# Mutating a minibinder against a Streptomyces Tox-PL domain-containing protein

The target was a Tox-PL domain-containing protein from Streptomyces, possibly just one domain of it: MPPEVLGLKDRPKGHYDMVNSYDDVIRDLQARGEGSRSVMYISRPDGSAHVFNAVNTPHGVVFLDGQSGTLGVLEKNVSSIGHIPYRDGVK

The starting design was an 88-residue minibinder: QSIANLSTDELKRLFRRLRPKPDDKIIRIIRRFLRKLGLDSSDADLVISIFEEDPEVFVELLEMIMEASGVSEEDVELFISDLESLAQ

The predicted pose of the binder on its target:
Amino acid sequence: MPPEVLGLKDRPKGHYDMVNSYDDVIRDLQARGEGSRSVMYISRPDGSAHVFNAVNTPHGVVFLDGQSGTLGVLEKNVSSIGHIPYRDGVK
Amino acid sequence: QSIANLSTDELKRLFRRLRPKPDDKIIRIIRRFLRKLGLDSSDADLVISIFEEDPEVFVELLEMIMEASGVSEEDVELFISDLESLAQ
Repeated sequence: MPPEVLGLKDRPKGHYDMVNSYDDVIRDLQARGEGSRSVMYISRPDGSAHVFNAVNTPHGVVFLDGQSGTLGVLEKNVSSIGHIPYRDGVK
Repeated sequence: QSIANLSTDELKRLFRRLRPKPDDKIIRIIRRFLRKLGLDSSDADLVISIFEEDPEVFVELLEMIMEASGVSEEDVELFISDLESLAQ
């Protein structure tokens, strides 16, 4: 049975977090286990935004652009960073 | 009572009612709104694919984008009103 039957998840999946850095996302996904995933959001000072994916792989958390999953470059000049964990991993 | 003050649960109910795949008008309204919030076409398409797969994750993402973008209450009201008219 899924872990949620045992009360291991007391919050709904998909609840978003605005964070201070990409490191906050990395720590959260690591705590959620190998294979955990989030949708990333960033905003830029010019008002534009970008969404992409983060996945906790056996080799660490990687950030992937688009639906194709190509490796993304993490922009430093951002106004905000947020993410929605939508899949927990194996701890 | 402003539509823009809908709770997260109310938004999830609304988007669960919308039938994303068959109704191109709903998708066009969502894409236009996402573009207004600063997302380019490919990013908007990613968010739309999330809507099609899981409306509840989509609502969480939409709320995050709206909060971070500082979208006006008026623009949110127009967006929701357009969708409600199609959810009938």

Every structure and outcome here was a computational prediction, and none came from an assay.

## L37A/E67D

We begin with two mutations in the binder. L37, in helix 2, only grazed target G47 and A49, while E67, in helix 4, hydrogen-bonded to target Y16 and packed against it.

The variant ranked better than the starting design and became the parent sequence, the base for further mutations. A37 grazed the same residues, and D67 kept the hydrogen bond without the packing. These contacts did not explain the gain, and neither mutation could be credited alone.

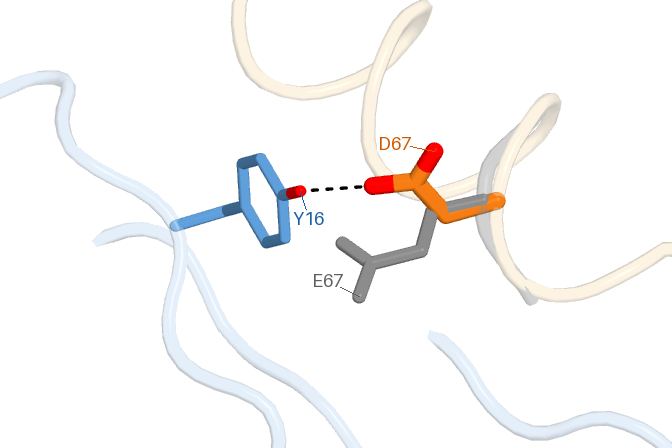
E67D beside target Y16, with the old side chain in gray, the new one in orange and the target in blue. These views use one predicted model apiece and draw its polar contacts as dashes; the description keeps to bonds found in a majority of the models.

## S49R

Binder S49, in helix 3, made a hydrogen bond to target Q67. With arginine there, the design was expected to be a weaker binder, and the parent sequence stayed.

R49 found no steady partner, the binder shifted, and its L46 lost contact with target Q67. A long, charged side chain probably could not reproduce serine's short-range bond.

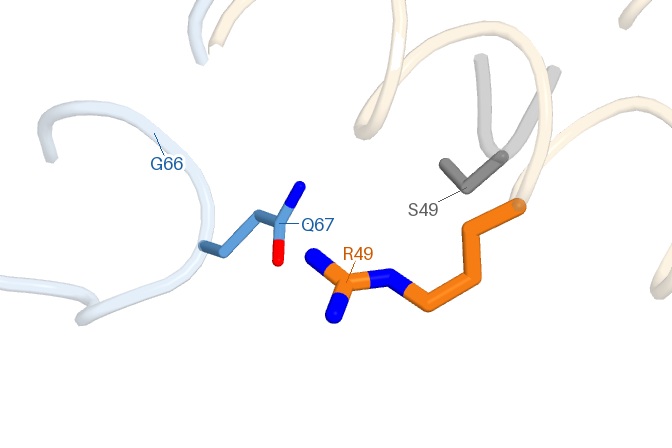
S49R with target G66 and Q67.

## E60D/A68M

Both positions lay in helix 4. E60 packed against target H15 and I84 and hydrogen-bonded to the backbone of Y16, while A68 rested on target Y41.

The result was a large predicted loss, with no reliable binding arrangement. Aspartate shortened one side chain and methionine greatly lengthened the other. Crowding near target Y41 was plausible, but this pair could not separate the two effects.

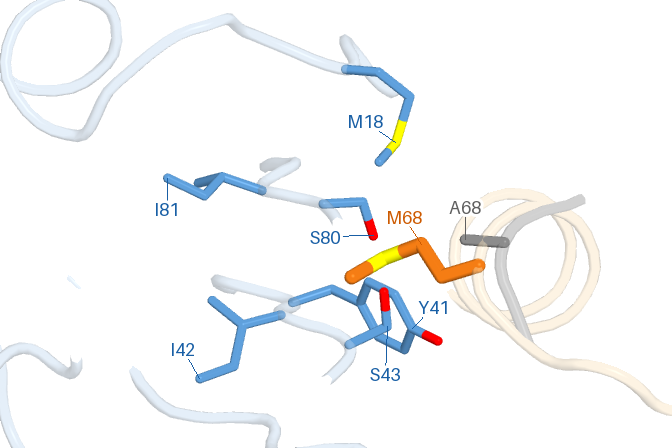
A68M laid onto the parent's pose, near target M18, Y41 and S80.

## E60D/L61N/E63S/M64Q

Here E60D came with three more mutations in helix 4. L61 lay against target V39 and I84, and E63 against Y16. M64 sat among target Y16, M18, Y41, G82, H83 and I84.

This variant ranked far worse and could not be placed on the target with confidence. Putting polar amides at 61 and 64 likely spoiled a largely hydrophobic contact, since burying such groups without hydrogen-bond partners is costly.

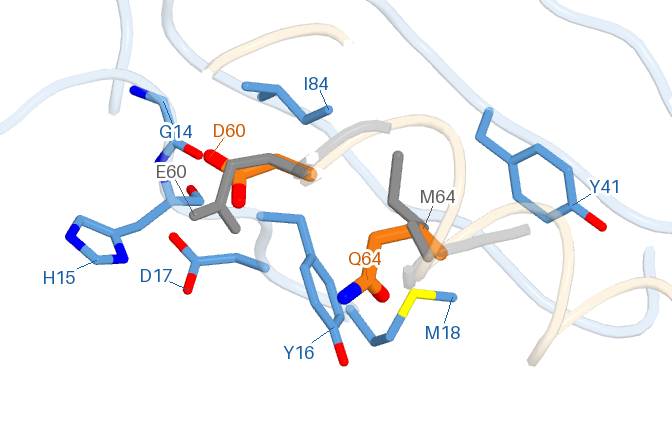
M64Q and E60D laid onto the parent's pose, with target H15, Y16, M18, Y41 and I84.

## A37Y

Back in helix 2, A37 lightly touched target G47 and A49. Tyrosine brought a predicted gain, and this variant became the parent sequence, with D67 retained.

Yet Y37 only brushed target A49. The ring added no clear contact, so the interface offered no explanation for the improvement.

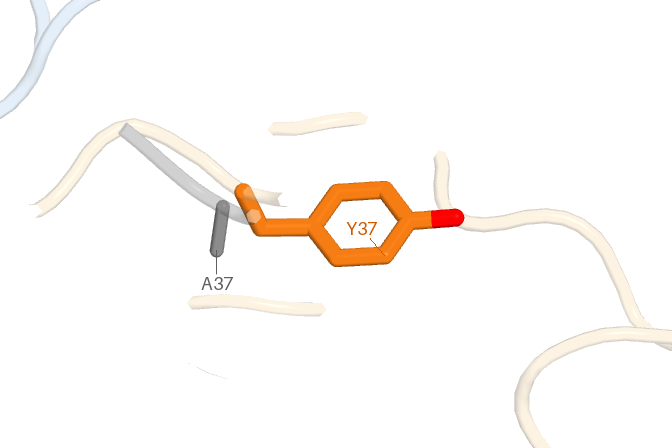
A37Y, with no target residue close enough to be drawn.

## R32N/E60D/I65M/A68M

R32, in helix 2, had no steady contact with the target. In this parent, E60 packed against target G14, H15 and I84 and hydrogen-bonded to H15 and the Y16 backbone. I65 and A68 both leaned on target Y41.

The combination ranked worse and was dropped. N32 made no steady contact, D60 bonded to the target's H15 backbone, and M65 stayed on Y41. M68 reached target M18, Y41, S80 and I81, and binder L61 gained Y41. However, binder M64 lost target M18, and binder L39 lost H50. M68 may have found room at its neighbor's expense.

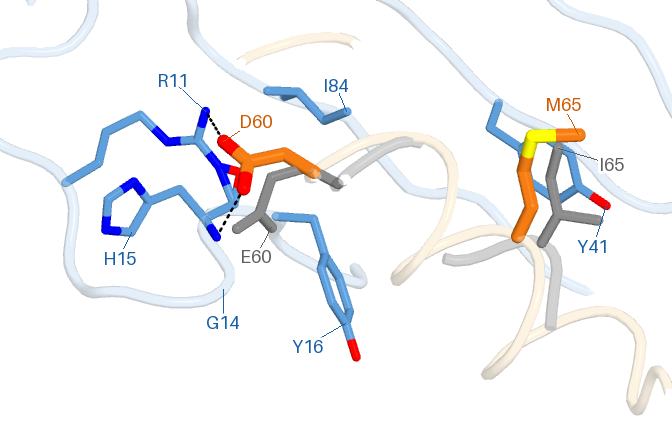
E60D and I65M with target G14, H15, Y16, Y41 and I84.

## D43E

D43, in helix 3, packed against target H50 and V51, hydrogen-bonding to H50 and to the V51 backbone. Adding a single methylene group produced a large predicted loss.

E43 kept both bonds, but the binder moved. Its G38 lost a backbone hydrogen bond to target A49, and its L39 left A49 and H50. New contacts, including a salt bridge from binder E53 to target R87, did not compensate. Aspartate's length apparently set the spacing that held the nearby loop against this target strand.

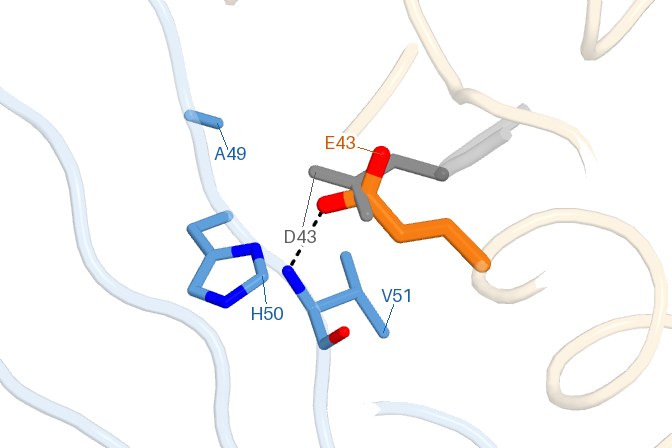
D43E with target A49, H50 and V51.

## E60D

Now E60D was tested alone, shortening the side chain that lay against target G14, H15 and I84 and bonded to H15 and Y16. The variant ranked about the same, and the parent sequence kept E60.

D60 still packed against target H15 and I84 and hydrogen-bonded to the H15 backbone. Either acid seemed to suit this loop, which suggested that the earlier losses involving E60D came mainly from the accompanying mutations.

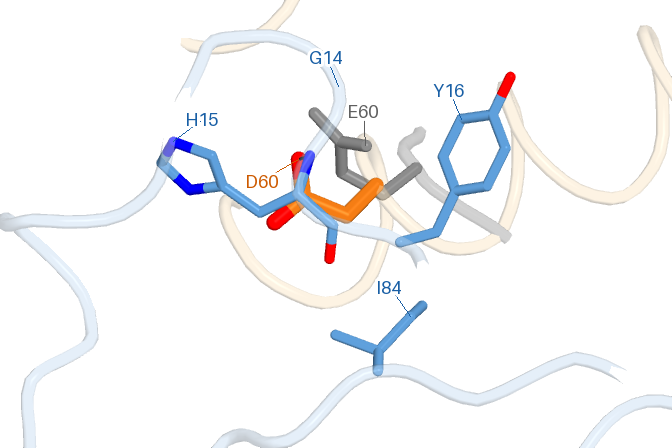
E60D with target G14, H15, Y16 and I84.

## L46I/M64F

L46, in helix 3, packed against target V51 and Q67, and M64 occupied the site lined by target Y16, M18, Y41 and I84. The variant was expected to be a much weaker binder, and no dependable complex emerged.

Both replacements were hydrophobic, so shape was the likelier problem. Isoleucine branches close to the backbone, and a rigid phenyl ring cannot bend as methionine does. Either could have been responsible.

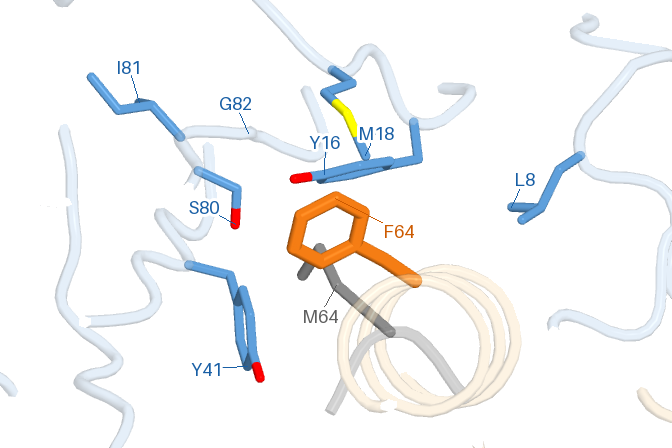
M64F with target Y16, M18, Y41 and G82.

## L39S/L46M

L39, in the loop between helices 2 and 3, lay against target A49 and H50. L46 covered neighboring V51, along with Q67.

Changing both ranked far worse and left the binder's position uncertain. Serine probably removed a needed hydrophobic contact with the target strand, though methionine at 46 may also have fitted poorly.

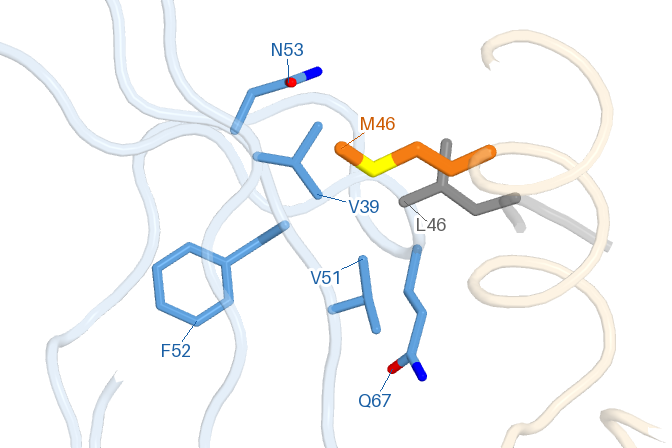
L46M with target V39, V51, N53 and Q67.

## L46A/L61V

These mutations shrank two leucines: L46, against target V51 and Q67, and L61, against target V39 and I84. The outcome was a predicted loss.

A46 scarcely reached target V51, V61 kept only I84, and binder S49 lost its bond to Q67. Binder S42 picked up target Q67 and binder D67 packed against Y16, but the smaller side chains likely left the hydrophobic surface less well covered.

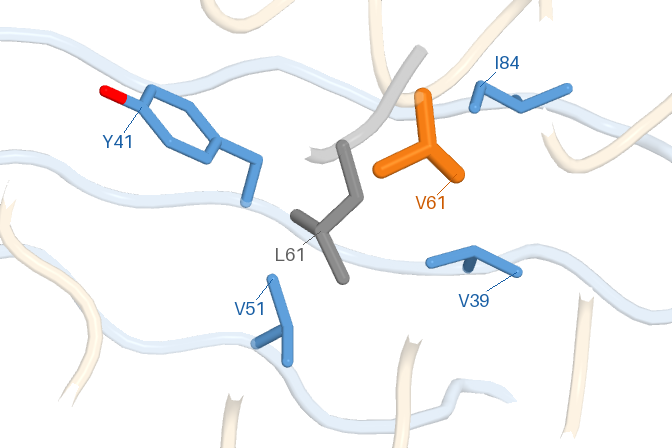
L61V with target V39, Y41, V51 and I84.

## Y37A/G38L/D40S/I65M

Y37 brushed target A49, and G38, in the following loop, formed a backbone-to-backbone hydrogen bond with that same residue. D40 had no steady partner, and I65 packed against target Y41.

This variant was expected to be a stronger binder, and all four mutations entered the parent sequence. L38 preserved the backbone bond and added packing against target G47 and S48. A37 remained peripheral, S40 made no steady contact, and M65 stayed on target Y41. Binder L61 traded target V39 for Y41, and binder D67 gained packing on Y16. The added leucine surface was a plausible contributor, although no variant isolated it.

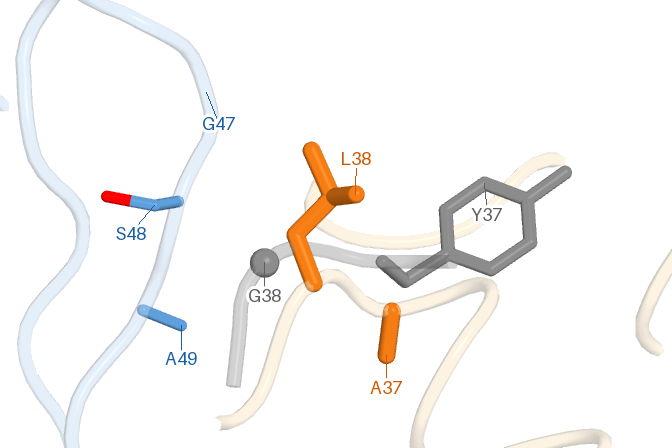
G38L and Y37A with target G47, S48 and A49.

## A68M

In the new parent sequence, A68 still rested on target Y41. Methionine, introduced on its own, ranked far worse, and no binding arrangement could be trusted.

This time the loss belonged to one mutation. Helix 4 probably passed too close to the target here to take a long side chain easily. Even the earlier variant that accommodated M68 had ranked below its parent.

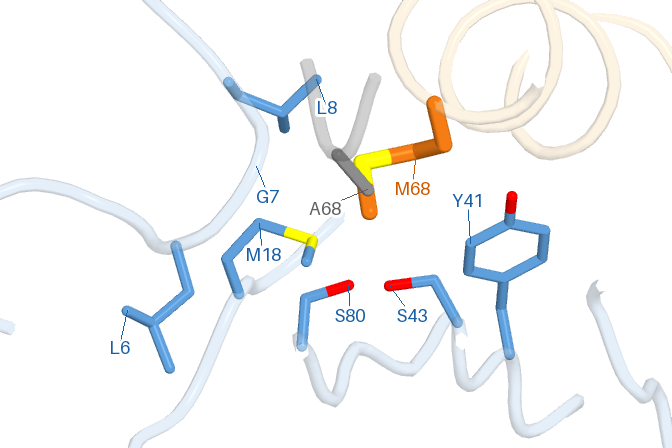
A68M with target L8, M18, Y41, S43 and S80.

## K12Y/A68M

K12, in helix 1, sat near target R11, placing like charges close together. Its replacement was paired with methionine at A68, the contact with target Y41.

Again there was a large predicted loss and no well-defined complex. Any relief of charge repulsion failed to rescue A68M, so the value of K12Y itself remained unknown.

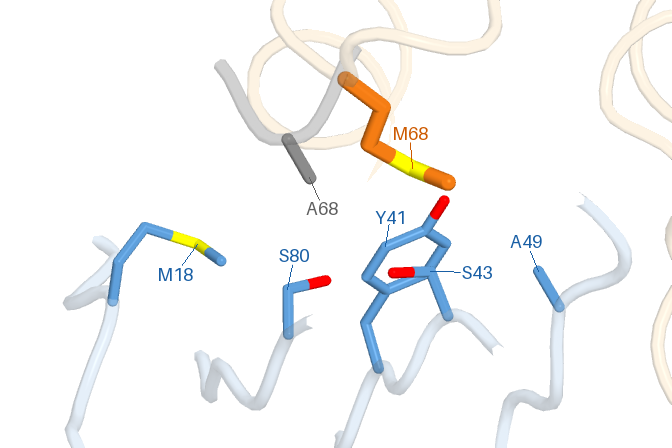
A68M laid onto the parent's pose, with target M18, Y41, S43 and S80.

## L6E/A37F/L39M/E60R

Binder L6, in a loop, had no steady target contact, A37 grazed target G47 and A49, and L39 covered A49, H50 and V51. E60 now formed a salt bridge with target R11, besides its contacts with G14, H15, Y16 and I84.

The variant ranked far worse, and the binder settled in a different position. E6 made no steady contact and F37 only brushed target A49. M39 moved to target S48, binder L38 lost its backbone bond to A49, and R60 retained only target I84. Reversing the charge beside target R11 and loosening the loop could both have contributed, despite a new salt bridge from binder E53 to target R87.

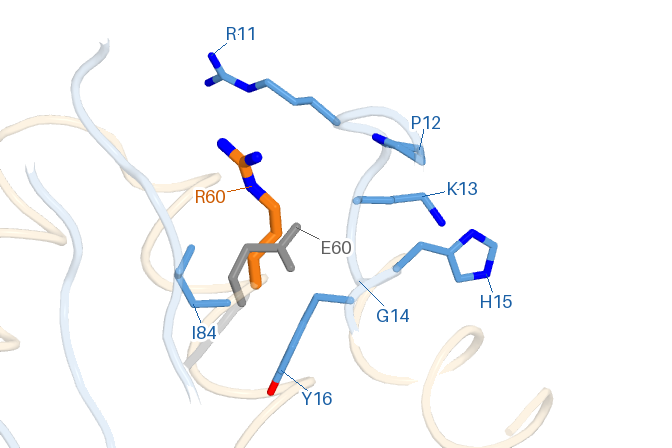
E60R with target R11, G14, H15, Y16 and I84.

## K12E/A37T/L38Q/M64L

K12 lay near target R11, and A37 sat at the interface edge. L38 packed against target G47 and S48 while bonding to the A49 backbone, and M64 filled the site between target Y16, Y41 and I84.

Together the mutations were expected to make a far weaker binder, with no credible placement on the target. E12 might have suited target R11, but Q38 gave up hydrophobic character and branched L64 may have fitted less well than methionine. Their effects could not be separated.

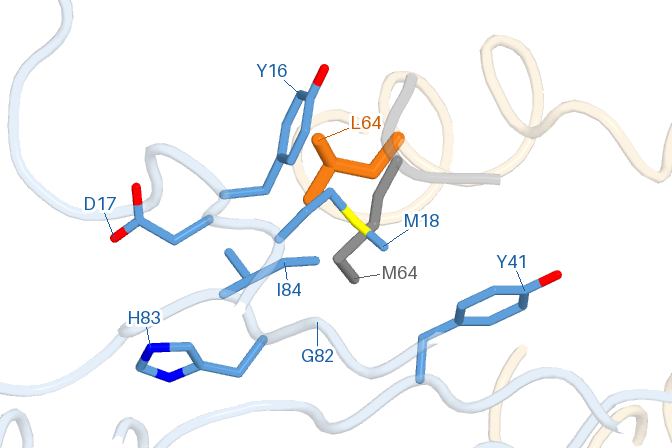
M64L laid onto the parent's pose, with target Y16, M18, Y41 and I84.

## E63Y/G70T

E63 packed against target Y16, and G70, in the loop after helix 4, just reached target Y41. This pair ranked worse, so the parent sequence stood.

Y63 spread across target L8, R11 and Y16, and T70 hydrogen-bonded to Y41. Binder D67 gained a salt bridge to target R11, and binder L6 a backbone bond to target G7. But the binder shifted, and its A68 lost target Y41. The new contacts may have come at the cost of helix 4's original fit.

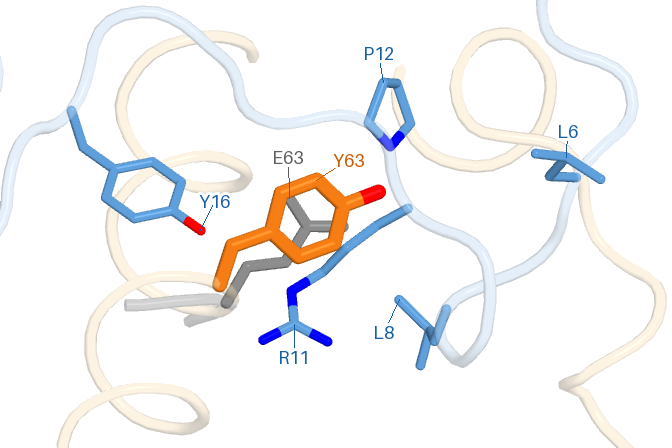
E63Y with target L8, R11 and Y16.

## L39Q/D67E

L39 lay across target A49, H50 and V51, while D67 packed against and hydrogen-bonded to target Y16. The predicted loss was large, and the binder had no convincing position.

Glutamate at 67 had been compatible with the starting complex, which made L39Q the likelier cause. As with serine earlier, a polar side chain had replaced a hydrophobic contact with the strand.

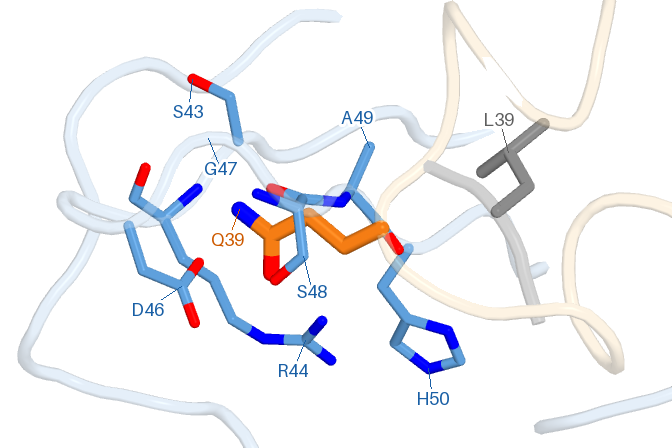
L39Q laid onto the parent's pose, with target S48, A49 and H50.

## D43Y/D67H

D43 hydrogen-bonded to target H50 and the V51 backbone, and D67 to target Y16. Replacing both acids with rings ranked far worse and left the complex unresolved.

Given that even glutamate had been unfavorable at 43, tyrosine was probably too large there, and it lacked the carboxylate. The effect of H67 could not be judged separately.

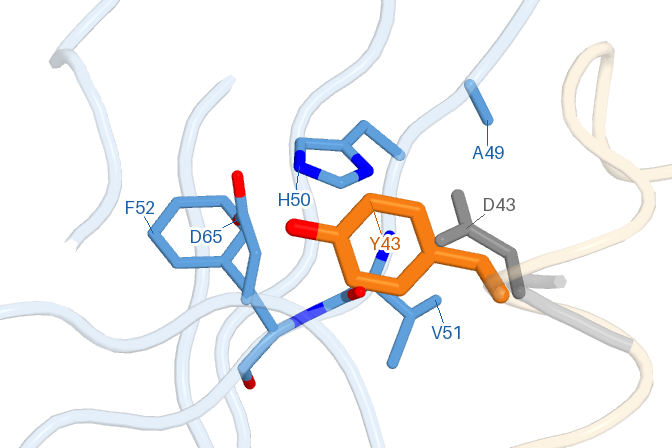
D43Y laid onto the parent's pose, with target A49, H50 and V51.

## The resulting design

The best design overall came from Y37A/G38L/D40S/I65M and differed from the start by L37A/G38L/D40S/I65M/E67D. It ranked far better than the starting design, and its interface was predicted with confidence.

Its sequence was: QSIANLSTDELKRLFRRLRPKPDDKIIRIIRRFLRKALLSSSDADLVISIFEEDPEVFVELLEMMMDASGVSEEDVELFISDLESLAQ

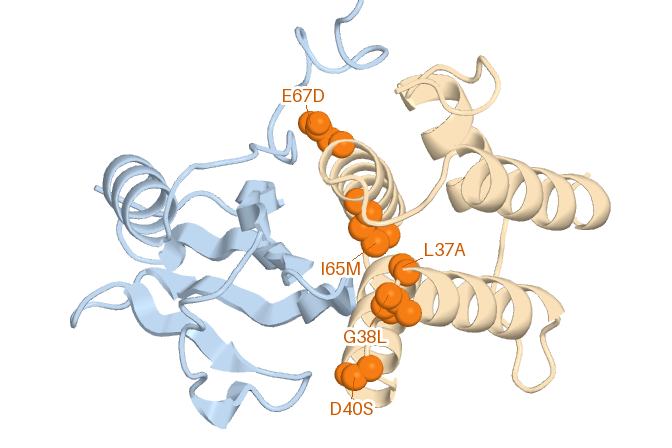
The final complex, with the target in pale blue, the binder in pale orange and side chains that differ from the start as orange spheres.

## What the predictions favored

So what did this target want? Along its strand from G47 to V51, the predictions favored a backbone hydrogen bond from binder position 38, with leucines at 38 and 39. They favored aspartate at 43, where even glutamate displaced the binder. Hydrophobic L46, V47 and I50 in helix 3 covered target V51 and V39, and serine was preferred to arginine at binder position 49.

Across target Y16, M18, Y41 and I84, the predictions favored a hydrophobic face on helix 4, made of V57, L61, M64 and M65 and ending in a small alanine at 68. Acids flanked that face: E60 by target R11 and H15, where aspartate did about as well, and E63 and D67 against target Y16. Every variant that replaced L39, L46, L61 or M64 ranked worse, although each also carried other mutations.

The clearest things to avoid were longer side chains at binder positions 43, 49 and 68. Combined mutations also argued against polar residues at 39, 61 and 64 and a positive charge at 60. Across these predictions, new contacts did not pay when they came with a shift that broke the existing fit.